# Editing a nanobody against a Streptomyces anti-sigma factor antagonist

The target is an anti-sigma factor antagonist from Streptomyces, possibly one domain of it: MTEPLSLSVHHADGPLALLRVEGELDLETAPTLRSRGLELMDAGRHHLVLDLAPVPFCDSSGLNAFINLLRHAGEHNGSLTLAAPPHSLSRLLELTGVGRLIPVHASADDALAAVRAGLGGTAPEPPQESGPDAGRPQD

The starting nanobody, numbered sequentially along its chain: QVQLVESGGGLVQAGGSLRLSCAASGFEDNVQYMAWYRQAPGKEREWVAAIITSLGPTKYADSVKGRFTISRDNAKNTVYLQMNSLKPEDTAVYYCYVLNERSYWGQGTQVTVSA

Structure prediction before any mutation:
Amino acid sequence: MTEPLSLSVHHADGPLALLRVEGELDLETAPTLRSRGLELMDAGRHHLVLDLAPVPFCDSSGLNAFINLLRHAGEHNGSLTLAAPPHSLSRLLELTGVGRLIPVHASADDALAAVRAGLGGTAPEPPQESGPDAGRPQD
Amino acid sequence: QVQLVESGGGLVQAGGSLRLSCAASGFEDNVQYMAWYRQAPGKEREWVAAIITSLGPTKYADSVKGRFTISRDNAKNTVYLQMNSLKPEDTAVYYCYVLNERSYWGQGTQVTVSA
């Protein structure tokens, strides 16, 4: 049946944008999310937060779109953050291990605060190697 | 058609090492998420390690951190699991997993660690 994906941009501020995702994420709709996220990142929104509260269903296609966006954000020294995934999506993120690779917050406000905090100190104090772990920066 | 072919399983003594490989073929796009799972007799299949690109990020289950290393060769679409300091509790069938437009699973390769 017709279950169109609704995507709306909120809290756009410099390199940060929140994208509210409403509707099911599956083989038919995931390309739309991926394309919109890539477009925003290419336009300078290198730090993208996905508000997933109105996503009642997400399958492997939706997860693949998240991973695509994460990789693209990393190529631009940005970030991808997931906010407010409903219970079933939270469970899928846990079972697949994707939630261990992409930051997840319980609310859009928490996600925005975390990303803004990183941006607030980023320009004048770039990431330094004093005490870095073995991981390379991806952002 | 998509194929995932695991290899490298076998019998090894505790403290030993094995290297698992999983060759992925038949995908039209670059595969971005590859993982290893395992299933011990009588237990549910559990996630072990995952990698997005050949340079990371990588993540590991707590039970294997420091002993197992996941890596991939993007040119061959192949993921590896280097397993060191193996313990009897690592005995399981190990499955390759690819997340693309859908979930894909390999046939599994048996790893047996004797005391």
């Amino acid at each position: 049946m017709t279950e169109p994906l609704s995507l709306s941009v909120h809290h756009a501020d410099g390199p940060l944008a929140l994208l509210r995702v409403e509707g099911e994420l599956d083989l038919e709709t995931a390309p739309t999310l991926r394309s919109r996220g890539l477009e925003l990142m290419d336009a300078g929104r290198h730090h993208l937060v996905l508000d997933l509260a109105p996503v009642p269903f997400c399958d492997s296609s939706g997860l693949n779109a998240f991973i695509n966006l994460l990789r693209h954000a990393g190529e631009h020294n940005g970030s991808l953050t997931l906010a407010a995934p409903p219970h079933s999506l939270s469970r899928l993120l846990e079972l697949t291990g994707v939630g261990r690779l992409i930051p997840v917050h319980a609310s859009a406000d928490d996600a925005l605060a975390a990303v803004r905090a990183g941006l607030g100190g980023t320009a004048p104090e770039p990431p330094q190697e004093s005490g870095p772990d073995a991981g390379r920066p991806q952002d | 058609q998509v194929q995932l072919v695991e290899s490298g399983g076998g019998l090894v003594q505790a403290g030993g090492s094995l290297r698992l490989s999983c060759a992925a073929s038949g995908f039209e796009d670059n595969v971005q998420y590859m993982a290893w799972y395992r299933q011990a007799p009588g237990k549910e299949r559990e996630w072990v390690a995952a990698i997005i690109t050949s340079l990371g990020p990588t993540k590991y289950a707590d039970s294997v951190k420091g002993r197992f290393t996941i890596s991939r060769d993007n040119a061959k679409n192949t993921v590896y699991l280097q397993m060191n300091s193996l313990k009897p509790e690592d005995t399981a069938v190990y499955y390759c997993y690819v997340l693309n437009e859908r979930s894909y699973w390999g046939q599994g390769t048996q790893v047996t660690v004797s005391a």

Every structure here, and every gain, loss or tie, is computed rather than measured.

## Round 1: Y33F/L99I

The binder's Y33, in CDR1, lies against target I67, V98 and L101 and hydrogen-bonds to the T96 backbone. Its L99, in CDR3, rests on target S60 and L63.

The variant ranks far lower than the start, which remains the working design. No reliable binding pose emerges. Losing the tyrosine hydroxyl could be responsible, as could fitting a β-branched isoleucine into leucine's space.

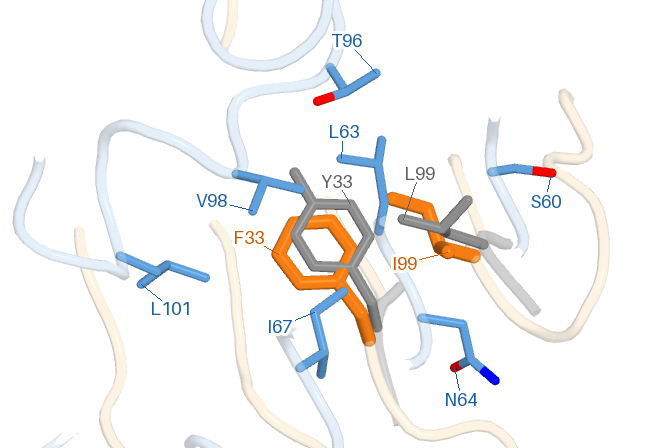
Y33F/L99I near target S60, L63, I67 and T96, with old side chains gray, new ones orange and target residues blue. In every panel, a dashed line is a polar contact in that particular model; the text follows the consensus of the predictions, so the two can differ.

## Round 2: G56P/Y97S

Binder G56, in CDR2, has no consistent target contact, while Y97, in CDR3, only grazes target T96.

The ranking is essentially unchanged, and neither edit is kept. Neither new residue holds a contact, although some appear elsewhere, including binder Q32 and T53 with target R71. Both edited positions seem peripheral.

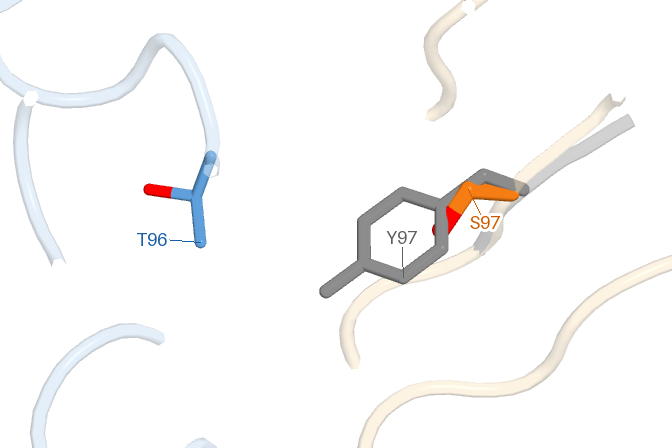
Y97S beside target T96.

## Round 3: A50I/Y97F

In the binder, CDR2's A50 brushes target L101, and Y97 again starts at the edge of target T96.

The calculation strongly disfavors the pair and cannot place the nanobody with confidence. Isoleucine may crowd a space suited to alanine, though its effect cannot be separated from that of Y97F.

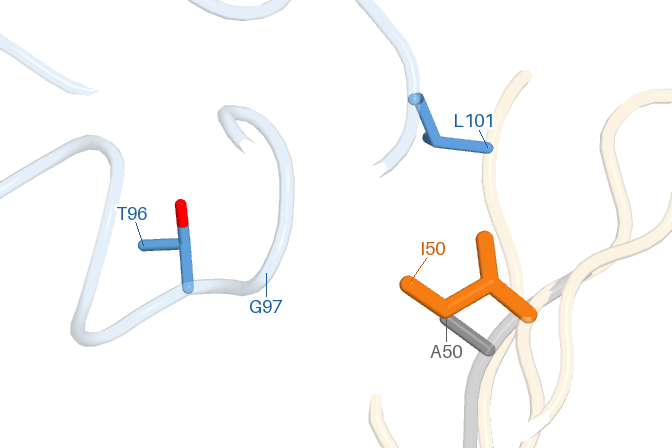
A50I near target T96, G97 and L101.

## Round 4: P57Y/L99E

Binder P57, in CDR2, makes no lasting contact, whereas L99 sits against target S60 and L63.

This variant ranks far lower, with no dependable pose. Burying a carboxylate where leucine packed is a plausible cost, but the bulky tyrosine may also contribute.

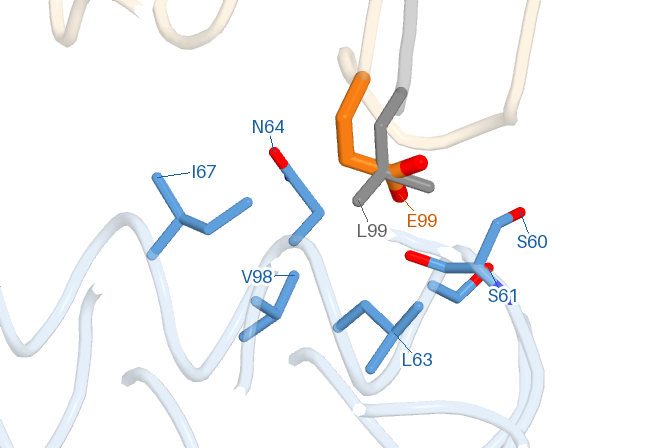
L99E among target S60, L63, I67 and V98.

## Round 5: P57R/S103D

The noncontacting binder P57 now becomes arginine. S103, in CDR3, hydrogen-bonds to target S60 through both backbone and side chain.

The result is about level with the working design, which stays. R57 reaches target L101, while D103 touches target S60 without the hydrogen bonds. A gain and a loss may be cancelling.

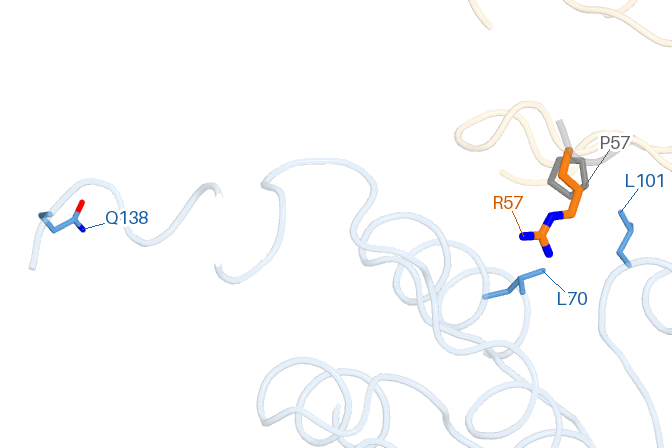
P57R with target L70, L101 and Q138.

## Round 6: Q32E/P57R

Binder Q32, in CDR1, hydrogen-bonds to target N68, and P57 still has no steady partner.

The pair ranks higher and becomes the working design. E32 packs against target R71 and forms a salt bridge with it. R57 lies on target L101 and hydrogen-bonds to its backbone. Binder S54 and L55 gain packing on target R71 and L70 respectively, while binder S103 loses its backbone bond to target S60. Charge pairing and broader CDR2 contact probably help, though neither edit is tested alone.

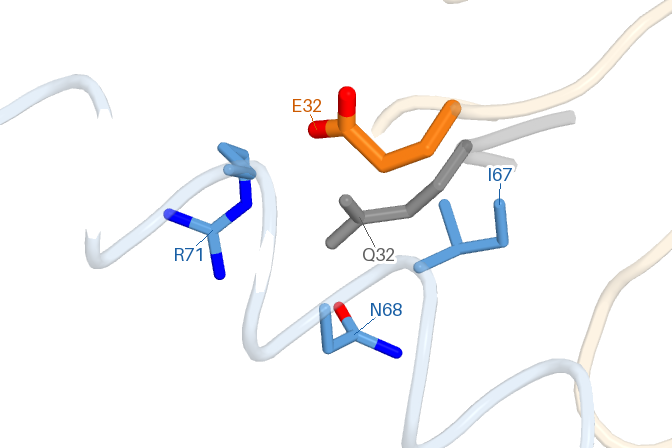
Q32E near target I67, N68 and R71.

## Round 7: L55I/E101N

The binder's L55, in CDR2, covers target L70 and G74. Its E101, in CDR3, uses its backbone to hydrogen-bond to target S61.

The calculation has no real preference, so the edits are dropped. I55 packs against target R71 instead, and binder E32 loses its packing there. N101 keeps the backbone bond, touches target L27 and hydrogen-bonds to target N64. This looks like an even trade.

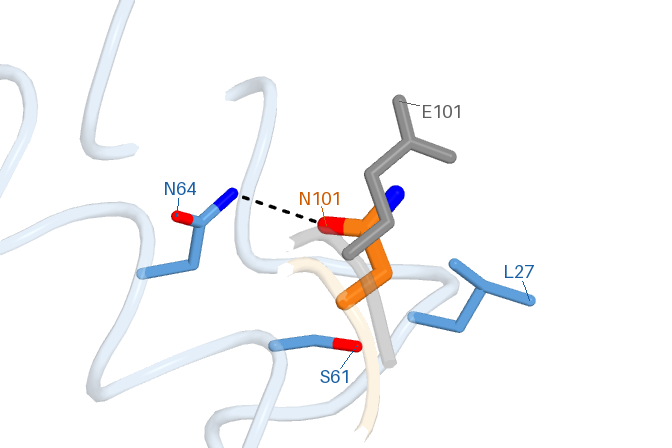
E101N with target L27, S61 and N64.

## Round 8: Y33D/L55G

Binder Y33 spans target I67, V98 and L101 and bonds to the T96 backbone, while binder L55 meets target L70 and G74.

The variant ranks much lower and yields no trustworthy pose. Both edits strip away nonpolar surface, and aspartate would bring charge to a hydrophobic patch, so either could be damaging.

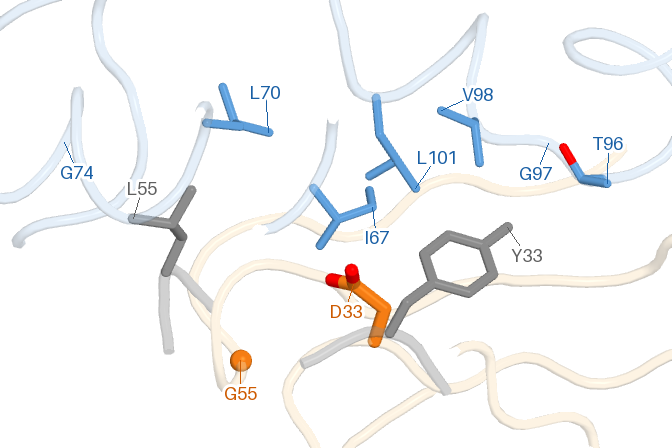
Y33D/L55G laid onto the earlier design's pose, near target I67, L70, G74 and V98.

## Round 9: S54G

Binder S54, in CDR2, leans on target R71.

Removing its side chain leaves the ranking about the same, and serine stays. G54 hardly reaches that arginine, and binder R57 loses its hydrogen bond to target L101. Binder E32, Y37 and S103 gain hydrogen bonds, which may compensate.

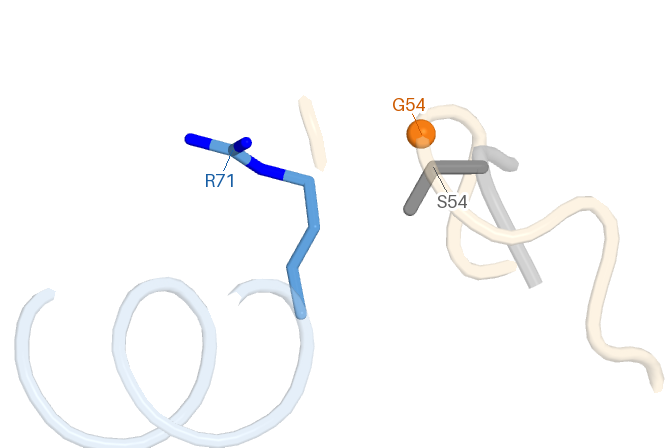
S54G beside target R71.

## Round 10: N100D/S103E

Both binder residues are in CDR3, where N100 skims target S60 and N64, and S103 now only grazes S60.

The calculation favors the pair, and both edits join the working design. D100 and E103 still touch lightly, with E103 also reaching target T96. Binder E101 gains a backbone hydrogen bond to target S60. The acidic residues may help position the loop, since their own contacts explain little.

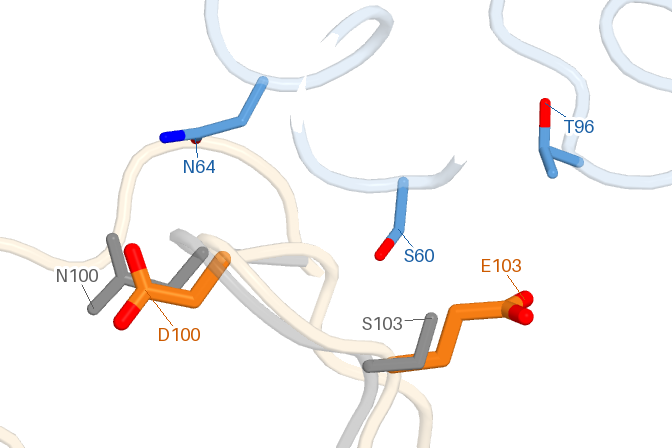
N100D/S103E near target S60, N64 and T96.

## Round 11: E101Y/R102L

Binder E101 rests on target L27, with its backbone bonded to target S60 and S61. Its CDR3 neighbor R102 just brushes target S60.

This pair ranks lower. Y101 retains those contacts and adds packing on target N64, while L102 remains marginal. The contacts do not explain the drop, and added packing evidently guarantees nothing.

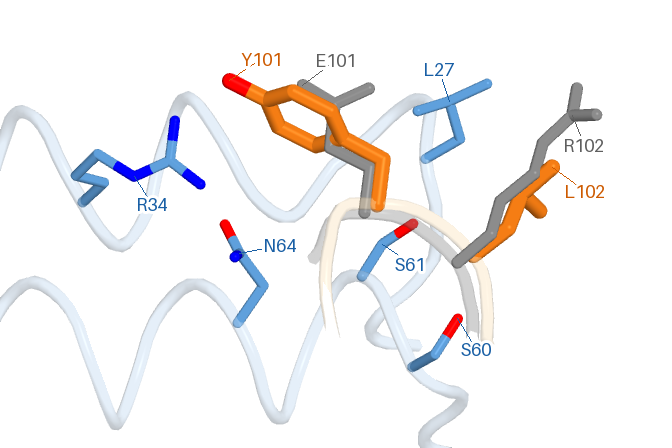
E101Y/R102L with target L27, S60, S61 and N64.

## Round 12: E32D/E101G

Binder E32 supplies the salt bridge to target R71, and binder E101 holds CDR3 against target L27, S60 and S61.

The combination is heavily disfavored, leaving the pose uncertain. The shorter aspartate may reach the arginine poorly, and glycine may loosen the loop's hydrogen-bonded backbone.

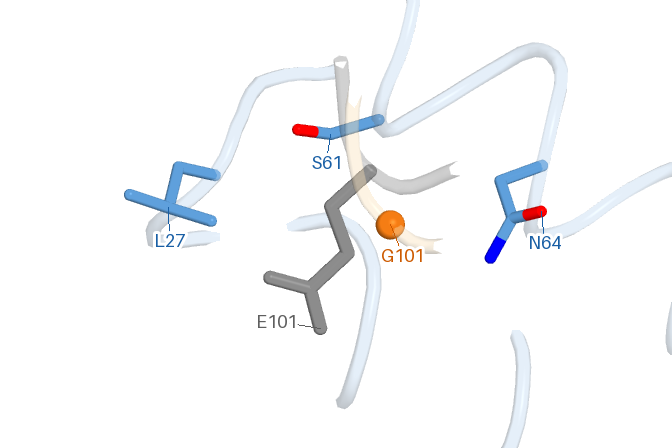
E101G near target L27, S61 and N64.

## Round 13: K59W/R102H

The binder's K59, in CDR2, lies along target R100 and L101, while its R102 has only glancing contact with target S60.

The variant ranks below the working design. W59 keeps contact with target L101 and hydrogen-bonds to the target R100 backbone. However, binder I52 and R57 lose packing on target I67 and L101 respectively. The large indole may displace its neighbors, although R102H could share the blame.

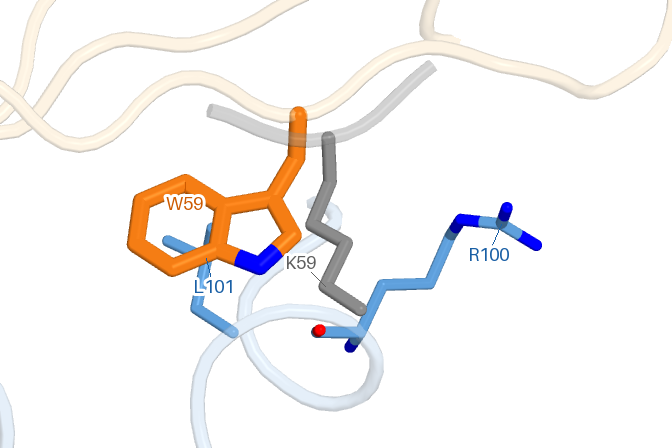
K59W beside target R100 and L101.

## Round 14: I52E

Binder I52, in CDR2, nestles among target I67, L70 and L101.

This single edit ranks far lower, and no convincing pose is found. Glutamate would have to shed water to enter this nonpolar patch, which is the likely penalty.

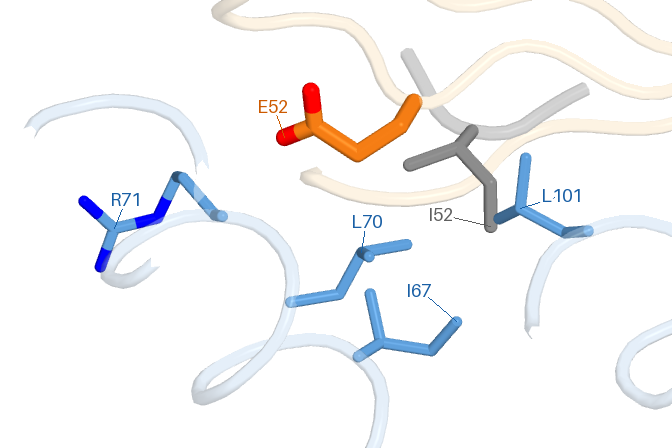
I52E among target I67, L70, R71 and L101.

## Round 15: Y33F/E101Y

Binder Y33 combines hydrophobic packing with a bond to the target T96 backbone. Binder E101 contacts target L27, S60 and S61.

The calculation strongly disfavors the variant and gives no reliable pose. Both pairs containing Y33F fall steeply, whereas E101Y retained a pose in round 11. That points toward the Y33 hydroxyl without isolating it.

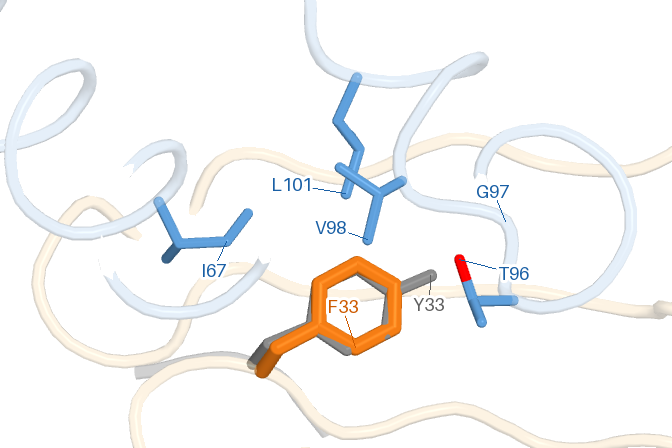
Y33F near target I67, T96, V98 and L101.

## Round 16: E101I

Binder E101, with its packing on target L27 and backbone bonds to target S60 and S61, now changes alone.

Isoleucine ranks higher and is kept. I101 retains the bond to target S60 but loses the L27 and S61 contacts, while binder D100 gains a backbone hydrogen bond to target N64. A β-branched residue may favor a better loop shape, though the contacts alone do not settle the reason.

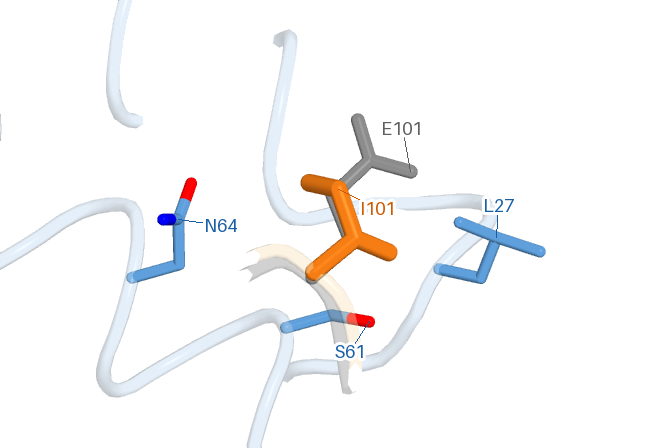
E101I near target L27, S61 and N64.

## The resulting design

The best design carries Q32E/P57R/N100D/E101I/S103E and ranks far higher than the start, with a confidently predicted interface: QVQLVESGGGLVQAGGSLRLSCAASGFEDNVEYMAWYRQAPGKEREWVAAIITSLGRTKYADSVKGRFTISRDNAKNTVYLQMNSLKPEDTAVYYCYVLDIREYWGQGTQVTVSA

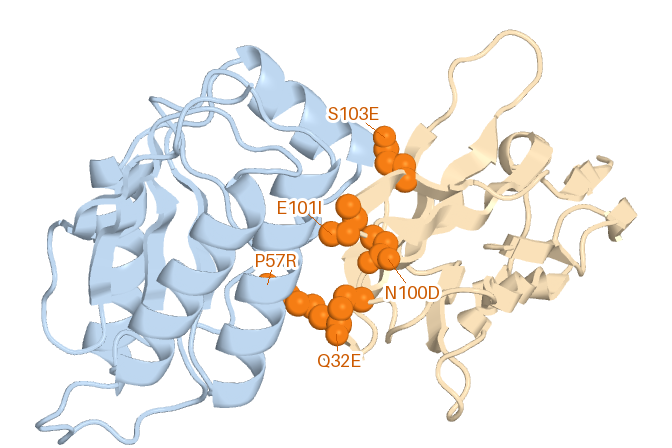
The final complex, with the target pale blue, the binder pale orange and side chains that differ from the start as orange spheres.

## What this target wants from a binder

The predictions favor hydrophobic cover over target I67, L70, V98 and L101. Binder Y33 and I52 supply its center, with L55 alongside, and the tyrosine also bonds to the target T96 backbone. Framework residues Y37 and W47 add hydrogen bonds to the same stretch of target backbone.

Around that center, the favored design places glutamate at binder position 32 opposite target R71, arginine at 57 against target L101, and a slender lysine at 59. In CDR3, it keeps L99 on target S60 and L63, followed by D100, I101 and E103. That segment's modelled hydrogen bonds to target S60 and N64 come from its backbone, suggesting that loop shape matters.

The clearest thing to avoid is a negative charge at binder position 52. With less certainty, because the edits came in pairs, the predictions also argue against replacing binder Y33 or L99, adding bulk at 50 or 59, shortening E32, and putting glycine or tyrosine at 101.